The target is a bacterial protein of the nuclear transport factor 2 family, with the sequence: MRVLLVALFFLTITDVSSAQAVSSGFQTEITAFNRRLEDATKRMNNADVMSLWADEGISLLPSTNPLVGKAAIAAFLDRVTAQLQNAKMEKFELQCSPAEGDGNWASEWCDEHQVVSLPGGKPPFDGRGGVPDLLCRWMS

The starting design is a 74-residue minibinder: MYRLRPYELNDGSTIFVVVAEEDVEEVERRIRELGEPDKVKRYLRENGLMYYHVPEDDDLEEAFLLALYLFLVL

Structure prediction before any mutation:
Amino acid sequence: MRVLLVALFFLTITDVSSAQAVSSGFQTEITAFNRRLEDATKRMNNADVMSLWADEGISLLPSTNPLVGKAAIAAFLDRVTAQLQNAKMEKFELQCSPAEGDGNWASEWCDEHQVVSLPGGKPPFDGRGGVPDLLCRWMS
Amino acid sequence: MYRLRPYELNDGSTIFVVVAEEDVEEVERRIRELGEPDKVKRYLRENGLMYYHVPEDDDLEEAFLLALYLFLVL
Repeated sequence: MRVLLVALFFLTITDVSSAQAVSSGFQTEITAFNRRLEDATKRMNNADVMSLWADEGISLLPSTNPLVGKAAIAAFLDRVTAQLQNAKMEKFELQCSPAEGDGNWASEWCDEHQVVSLPGGKPPFDGRGGVPDLLCRWMS
Repeated sequence: MYRLRPYELNDGSTIFVVVAEEDVEEVERRIRELGEPDKVKRYLRENGLMYYHVPEDDDLEEAFLLALYLFLVL
């Protein structure tokens, strides 16, 4: 059974629903998913990152039409990494809230810390982000 | 439609935020009112707005590309 990333954006900004903690078993699977995502992103391995996306995933990225489906997301990711030529992810860490949802779906907020070196002797970028993740349970 | 918008904060740092077009004016107003990085991040999280915050940096074009990369992998 695998947890897959379905979307980076959720519909509701003002979440007023009665959120429920996921089961401890599901939380364990989500934690393992977060570790796999952390590892793949640190290695900047686009194929491994994309292996964590659901086939029907949707990315609502800025300045573009919605990217619908894993293939479209992968193509856009490849274009972005091509413009970042020779960047190296020196550090990538996720700290995520306990997930909330039901037996098949969960959401979490993840804080991230990354340090990225670029060619040319520039100081590394040291950035911190916050993202909401939508996840689903998938039987492999 | 969503936009990736940079905002300069009181300490000179930059925060990139993904904002729906209908919310751009309100989000900009709130970020300017709050000004301080920790307050801005709390507002963004409370409203489900994803962001990428970099300290003061001379090369915003590369920071923009890094923000795009990170929003794609997450």

All structures and changes in binding described here are computational predictions, not experimental observations.

The site is a largely hydrophobic pocket between the target's helices and its sheet, lined by Leu37, Val49, Leu77, Leu84, Phe92 and Val131, with polar Glu112 and Gln114 on the sheet side. The binder's third helix occupies it, presenting side chains from Leu65 to Val73, followed by the terminal Leu74. Alongside, the binder's third strand forms backbone hydrogen bonds with the target's Arg128 and Gly130.

## Trial 1: Third strand and chain end

H53R/L74V ranks about level with the starting design, which is retained. Binder Arg53 keeps the histidine's hydrogen bond to target Arg128, a backbone interaction that needs no particular side chain. Binder Val74 still meets the target's Leu37 and Val131, exchanging Leu94 and Glu112 for Phe92. A salt bridge from binder Arg45 to target Asp111 disappears without evident cost.

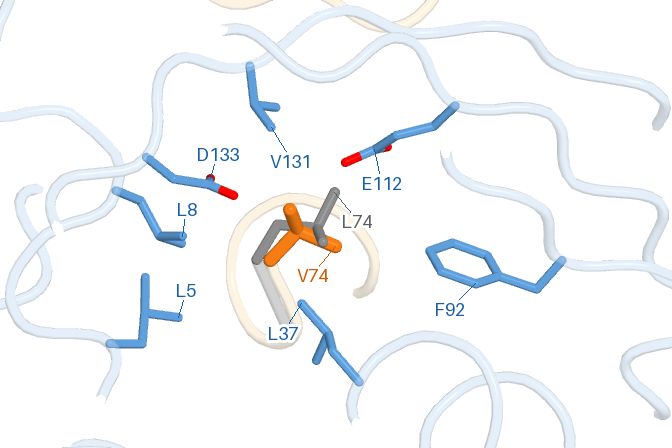
L74V near target Leu37, Phe92 and Val131, with the old side chain in gray, the new one in orange and target residues in blue. These views use one predicted model apiece and draw its polar contacts as dashes; the text follows the consensus of the predictions, so the two can differ.

## Trial 2: Second and third helices

R45Q/L70H leaves the ranking essentially unchanged and is not kept. Binder Gln45 stays against target Trp109 but has no charge to pair with Asp111. Binder Leu70 lies against the target's Phe92 and Gln114, whereas histidine hydrogen-bonds to Glu112 and touches Gly129 and Val131. A ring that both fills space and bonds may be a fair exchange for leucine in this partly polar spot.

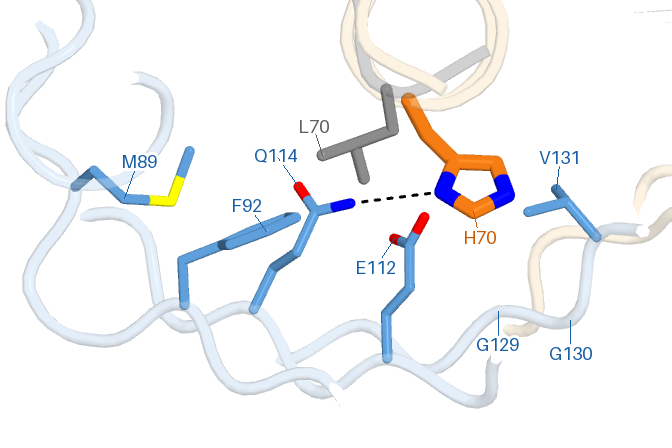
L70H among target Phe92, Glu112, Gln114 and Val131.

## Trial 3: Tryptophan in the first strand

With L4W, the design ranks much as before, so the start remains the best design so far. Leucine and tryptophan at binder position 4 both rest on target Pro62. The larger ring finds no further partner, which may be why it adds nothing.

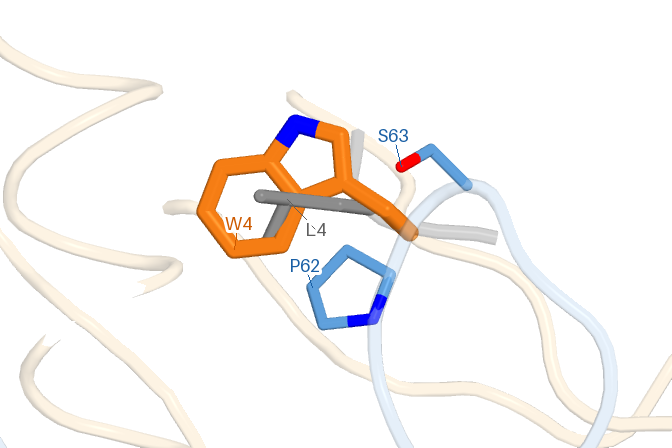
L4W beside target Pro62 and Ser63.

## Trial 4: Second strand and first helix

V18L/R29E ranks neither better nor worse and is set aside. Binder Leu18 takes over the valine's contact with target Pro62. Binder position 29 has no lasting contact with the target under either charge, so the reversal probably goes unfelt at the interface.

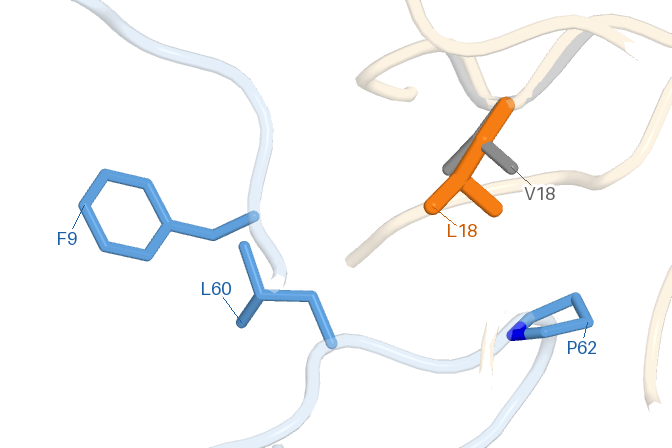
V18L near target Phe9, Leu60 and Pro62.

## Trial 5: A hydroxyl and a branch point

Y52F/L66I ranks better and becomes the best design so far. Without its hydroxyl, binder residue 52 gives up a hydrogen bond to target Gln114, but the ring still lies against Gln114 and Gly127 and now meets Phe125. Binder Ile66 keeps the target's Val116 and Phe125 while leaving Leu84. Target Phe125 also gains binder Val54 as a neighbour and loses binder Glu62. More hydrophobic packing around that ring may explain the gain, though neither replacement can be credited alone.

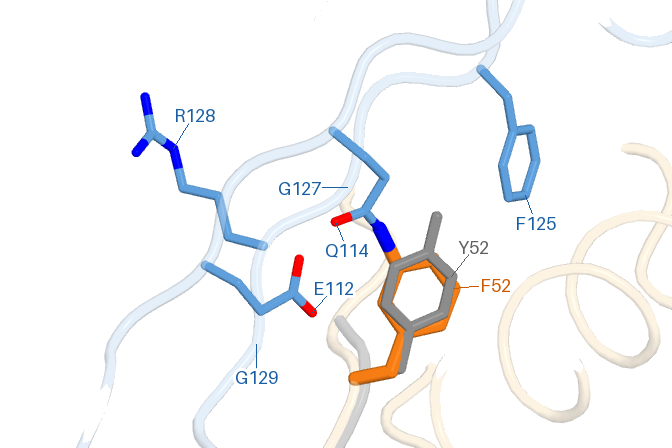
Y52F with target Gln114, Phe125 and Gly127.

## Trial 6: Glycine and asparagine in the helices

L44G/F71N ranks far worse and is dropped. Beforehand, binder Leu44 only grazes target Trp109, and binder Phe71 has no consistent partner on the target. The variant cannot be placed reliably, so its contacts are unknown. Glycine and asparagine both form helices poorly, and the damage may be to the binder's own fold.

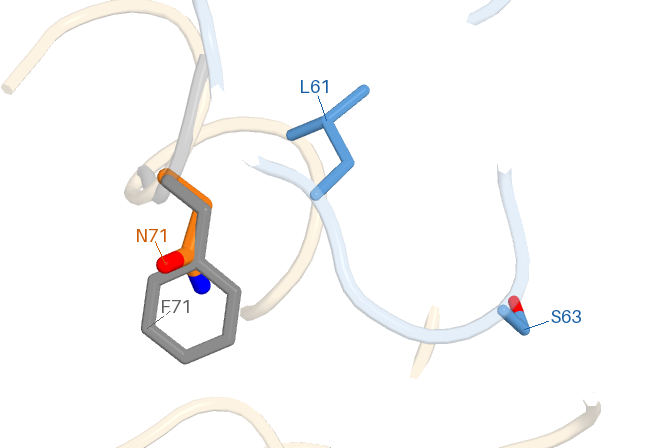
F71N near target Leu61 and Ser63.

## Trial 7: Polar groups around the third strand

L49R/F52Q ranks on a par with the best design so far, which stands. Binder position 49 merely brushes the target as either leucine or arginine. Binder Gln52 trades the ring's packing on target Gln114, Phe125 and Gly127 for hydrogen bonds to Glu112 and Gln114. These bonds plausibly offset the lost packing.

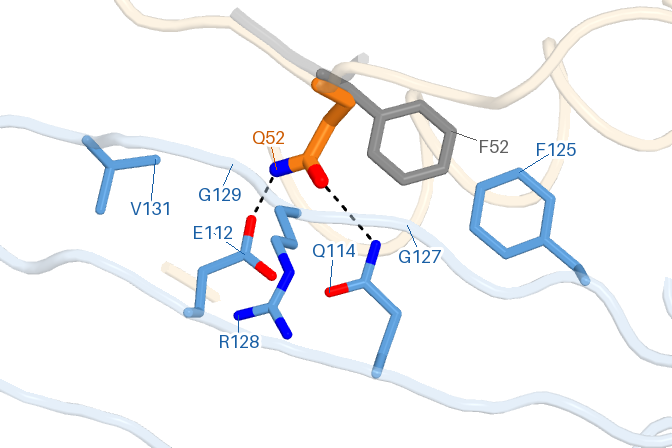
F52Q beside target Glu112, Gln114 and Phe125.

## Trial 8: Positions 18 and 70

The design ranks worse with V18I/L70A, and neither replacement is kept. Binder Ile18 adds only a faint touch on target Pro62. At binder position 70, alanine loses the leucine's packing against target Phe92 and Gln114, and scarcely reaches Glu112 and Gln114. Unfilled space in the pocket is the likely cost.

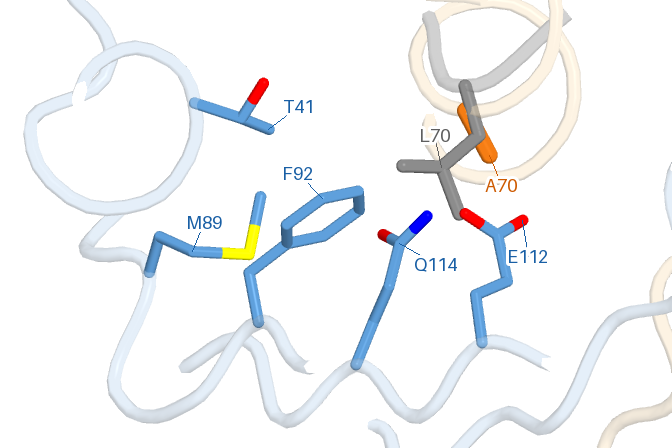
L70A with target Phe92, Glu112 and Gln114.

## Trial 9: Both ends of the third helix

E62D/L72M makes no appreciable difference to the ranking and is not carried forward. Although shorter, binder Asp62 preserves the salt bridge to target Lys122 and the contact with Leu118. Binder Met72 holds the target's Phe76 and Leu77 but loses Val80. Conserving the charge at one position and the hydrophobic character at the other appears sufficient.

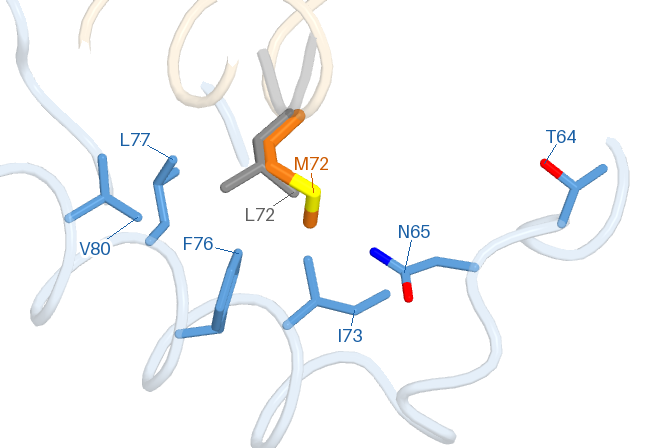
L72M beside target Phe76, Leu77 and Val80.

## Trial 10: Leucine at position 63

A63L ranks worse, so the alanine stays. Both side chains at binder position 63 contact target Phe125 alone. The contacts gained elsewhere, binder Met50 with target Phe9 and binder Tyr69 with target Thr81, do not explain the decline. Possibly a methyl group already fills the room beside Phe125 and leucine crowds it.

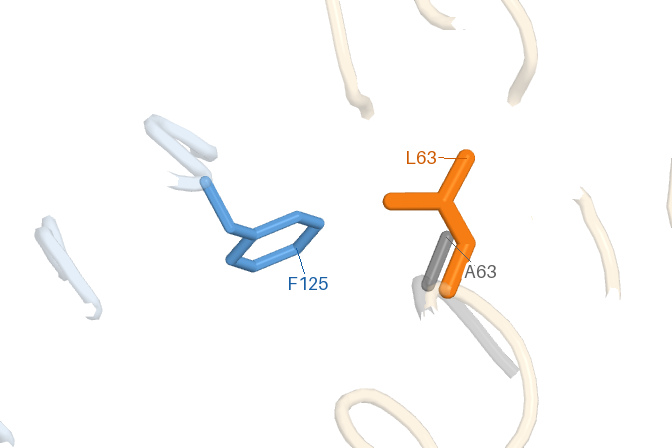
A63L next to target Phe125.

## Trial 11: Positions 53 and 73

H53R/V73W ranks far worse and is discarded. Binder Arg53 again preserves the backbone bond to target Arg128. Binder Val73 sits against the target's Val49 and Leu77, with a backbone hydrogen bond to the target's Trp53. Tryptophan loses that bond and extends to target Thr41 and Asn46. Since H53R is tolerated in trial 1, the probable cause is a ring too large for this recess, despite its added contacts.

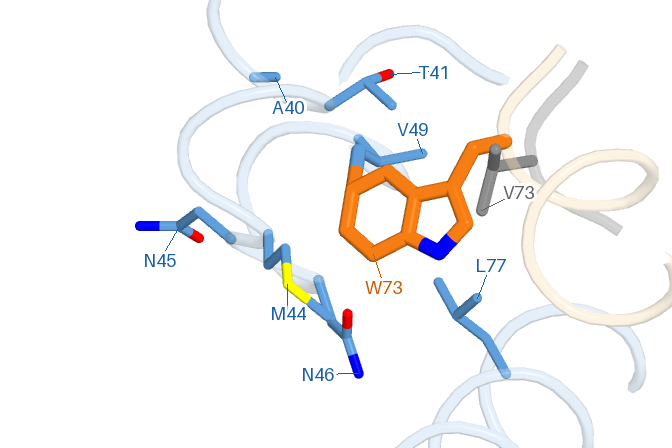
V73W among target Thr41, Asn46, Val49 and Leu77.

## Trial 12: Isoleucine at position 18

On its own, V18I ranks about the same and is not adopted. Neither valine nor isoleucine at this binder position keeps a regular contact with the target. This points to L70A as the source of the decline in trial 8.

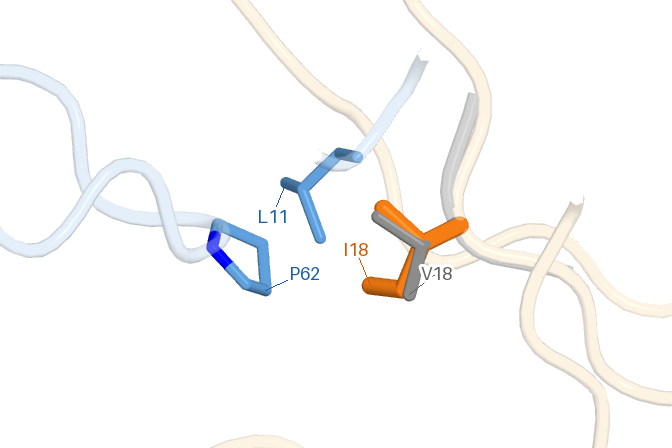
V18I near target Leu11 and Pro62.

## Trial 13: Two short polar side chains

For F52N/L65S the ranking is far worse, and the best design so far is unchanged. No dependable binding arrangement emerges for the variant. It removes the ring of binder Phe52 from target Gln114, Phe125 and Gly127, and the bulk of binder Leu65 from target Gln83 and Leu84. Losing both hydrophobic patches presumably undermines the fit, but their shares cannot be separated.

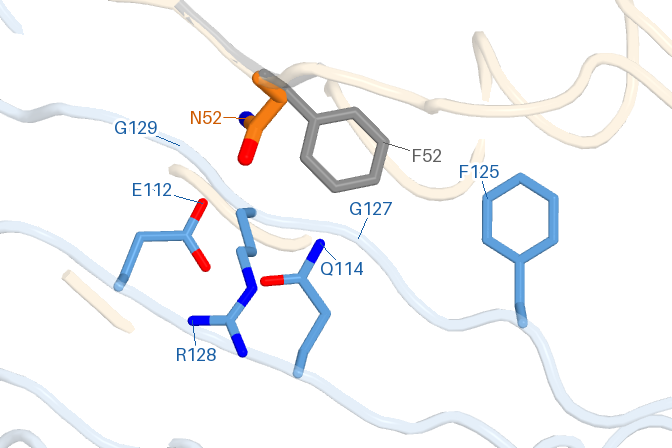
F52N, with the variant superimposed on the earlier design's pose, near target Glu112, Gln114 and Phe125.

## Trial 14: Positions 63 and 65

A63L/L65M ranks far worse and is not kept. Binder Leu63 meets target Phe125 as the alanine does, while binder Met65 keeps target Gln83 and Leu84 and adds Val80. Further along, binder Leu68 loses target Val80, and binder Val73 loses target Leu77. A63L is already unfavorable alone, and the larger drop suggests that the pair disturbs the seating of the helix.

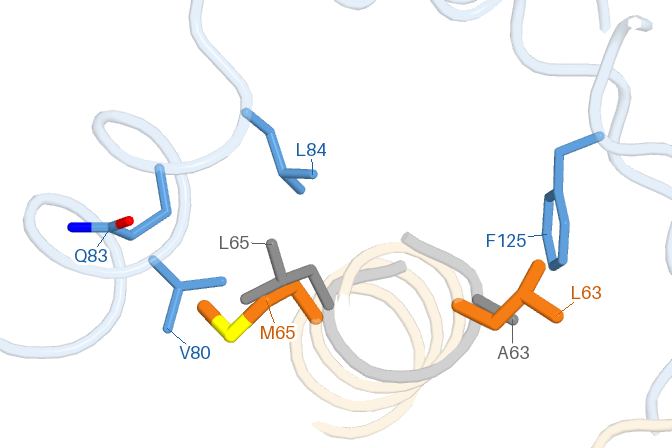
L65M and A63L with target Val80, Gln83, Leu84 and Phe125.

## Trial 15: Second helix and a loop

L44F/D57V ranks better, and both replacements join the best design so far. Binder Phe44, like the leucine, only skims target Trp109, and binder position 57 has no stable target contact before or after. The new contacts lie elsewhere: the binder's Asp58, Ile66 and Tyr69 meet the target's Pro123, Leu118 and Thr81, respectively. The benefit may be an indirect adjustment of the loop and helix, and cannot be assigned to either replacement.

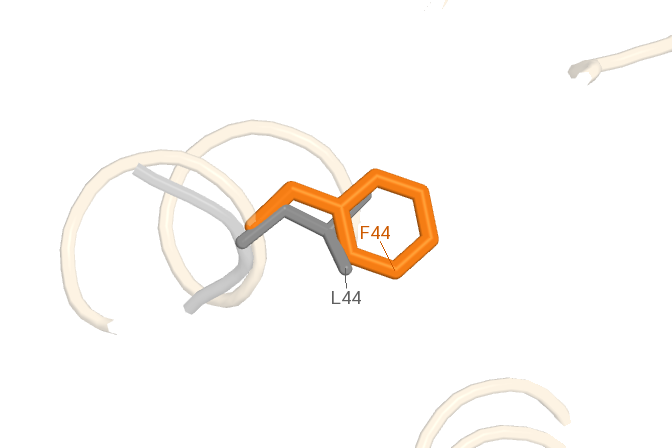
L44F, with no target residue close enough to be drawn.

## Trial 16: Alanine at position 71

F71A ranks better and is carried forward. Binder Phe71 makes only glancing contact with target Met1, and alanine has no persistent partner, so the contacts do not account for the gain. Alanine favors helices, and it may serve the third helix better than a bulky ring with little to pack against.

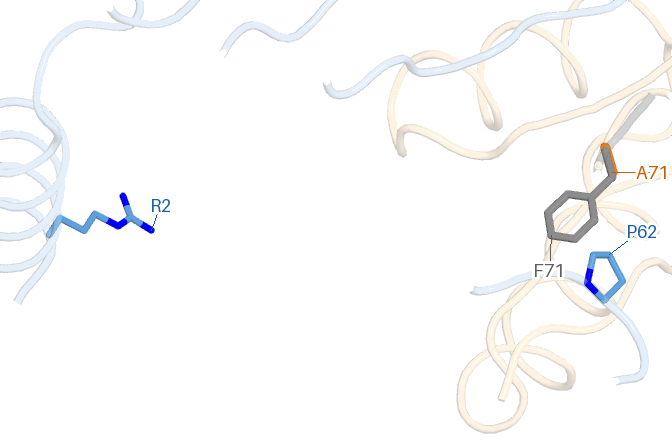
F71A near target Arg2 and Pro62.

## Trial 17: Positions 2 and 70

With Y2F/L70N, the design ranks worse, and the pair is dropped. Binder Phe2 gains packing on target Leu60 and a backbone bond to Ser63, where the tyrosine has no settled contact. Binder Asn70 hydrogen-bonds to target Glu112 and Gln114 but gives up the leucine's packing on Phe92 and Gln114. Taken with the histidine and alanine variants, this suggests that position 70 needs bulk, for which hydrogen bonds alone do not compensate.

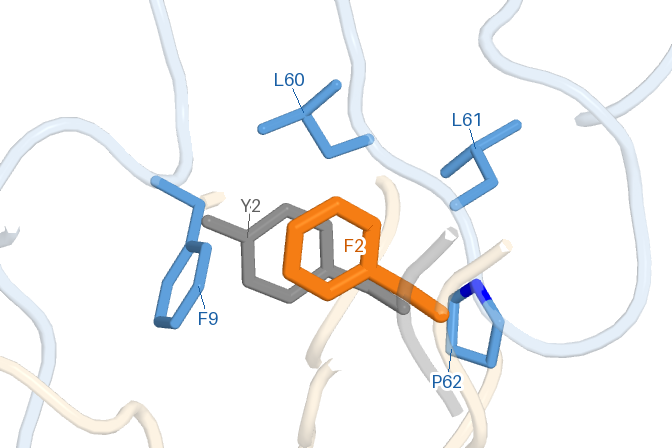
Y2F beside target Phe9, Leu60, Leu61 and Pro62.

## Trial 18: Positions 52 and 73

F52L/V73E ranks far worse and is set aside. In the best design so far, binder Phe52 rests on target Glu112, while leucine instead meets Phe125, Gly127 and Arg128. Binder Glu73 keeps target Val49 and hydrogen-bonds to Thr41 but loses Leu77, and binder Leu74 loses target Phe92. Burying a carboxylate in a mostly nonpolar recess probably costs more than the bond returns, although F52L may contribute.

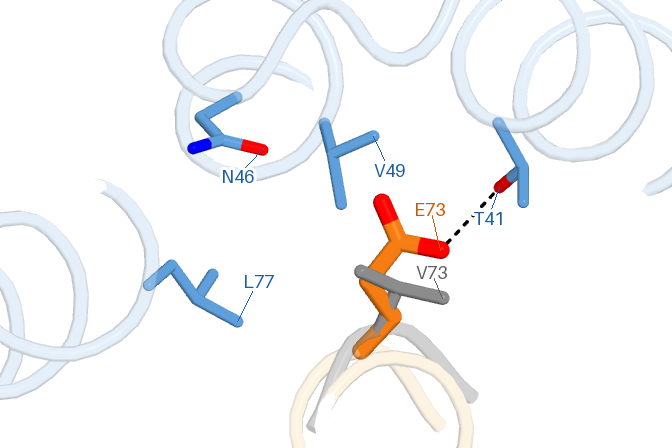
V73E among target Thr41, Asn46, Val49 and Leu77.

## Trial 19: Positions 52 and 71

F52Q/A71I ranks worse and is not retained. Binder Gln52 replaces packing on target Glu112 with hydrogen bonds to Glu112 and Gln114, the same bonds seen when it is tolerated in trial 7. Suspicion therefore falls on binder Ile71. Like alanine, it has no lasting target contact, but its β-branched side chain is less suited to a helix.

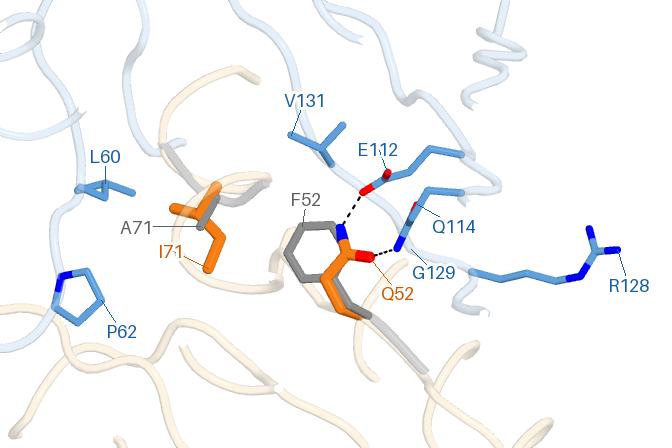
F52Q and A71I with target Leu60, Pro62, Glu112 and Gln114.

## The resulting design

The best design overall comes from trial 16. It carries L44F/Y52F/D57V/L66I/F71A, ranks far better than the start, and has a confidently predicted interface.

Its sequence is: MYRLRPYELNDGSTIFVVVAEEDVEEVERRIRELGEPDKVKRYFRENGLMYFHVPEVDDLEEAFLIALYLALVL

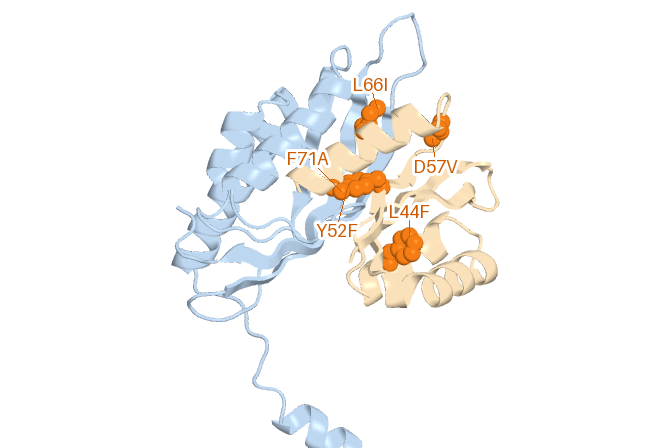
The whole final complex, with the target in pale blue, the binder in pale orange and side chains that differ from the start as orange spheres.

## What the target asks of a binder

The predictions favor a hydrophobic helix in the pocket, flanked by a strand whose Tyr51 and His53 bond through the backbone to target Gly130 and Arg128. The binder's Leu65, Leu68, Tyr69 and Leu72 cover the target's helices. Binder Ile66 joins Val54 and Ala63 around target Phe125, and binder Leu74 reaches target Leu37, Phe92 and Val131. Either acidic residue at binder position 62 can pair with target Lys122.

Within the binder's helix, the favored side chains are small at 63, compact and nonpolar at 73, and large enough to pack against the sheet at 70, as leucine and histidine are. Alanine fares best at 71, which hardly engages the target. On the strand, position 52 accommodates phenylalanine and apparently also a glutamine that reaches target Glu112 and Gln114. The binder's Phe44 and Val57 are favored as a pair, seemingly for indirect reasons.

The predictions disfavor leucine at binder position 63 and, on the evidence of paired replacements, a short side chain at 70, a large ring or a charge at 73, short polar residues at both 52 and 65, and poor helix formers at both 44 and 71. Extra contacts and hydrogen bonds do not appear to make up for a side chain of unsuitable size or polarity.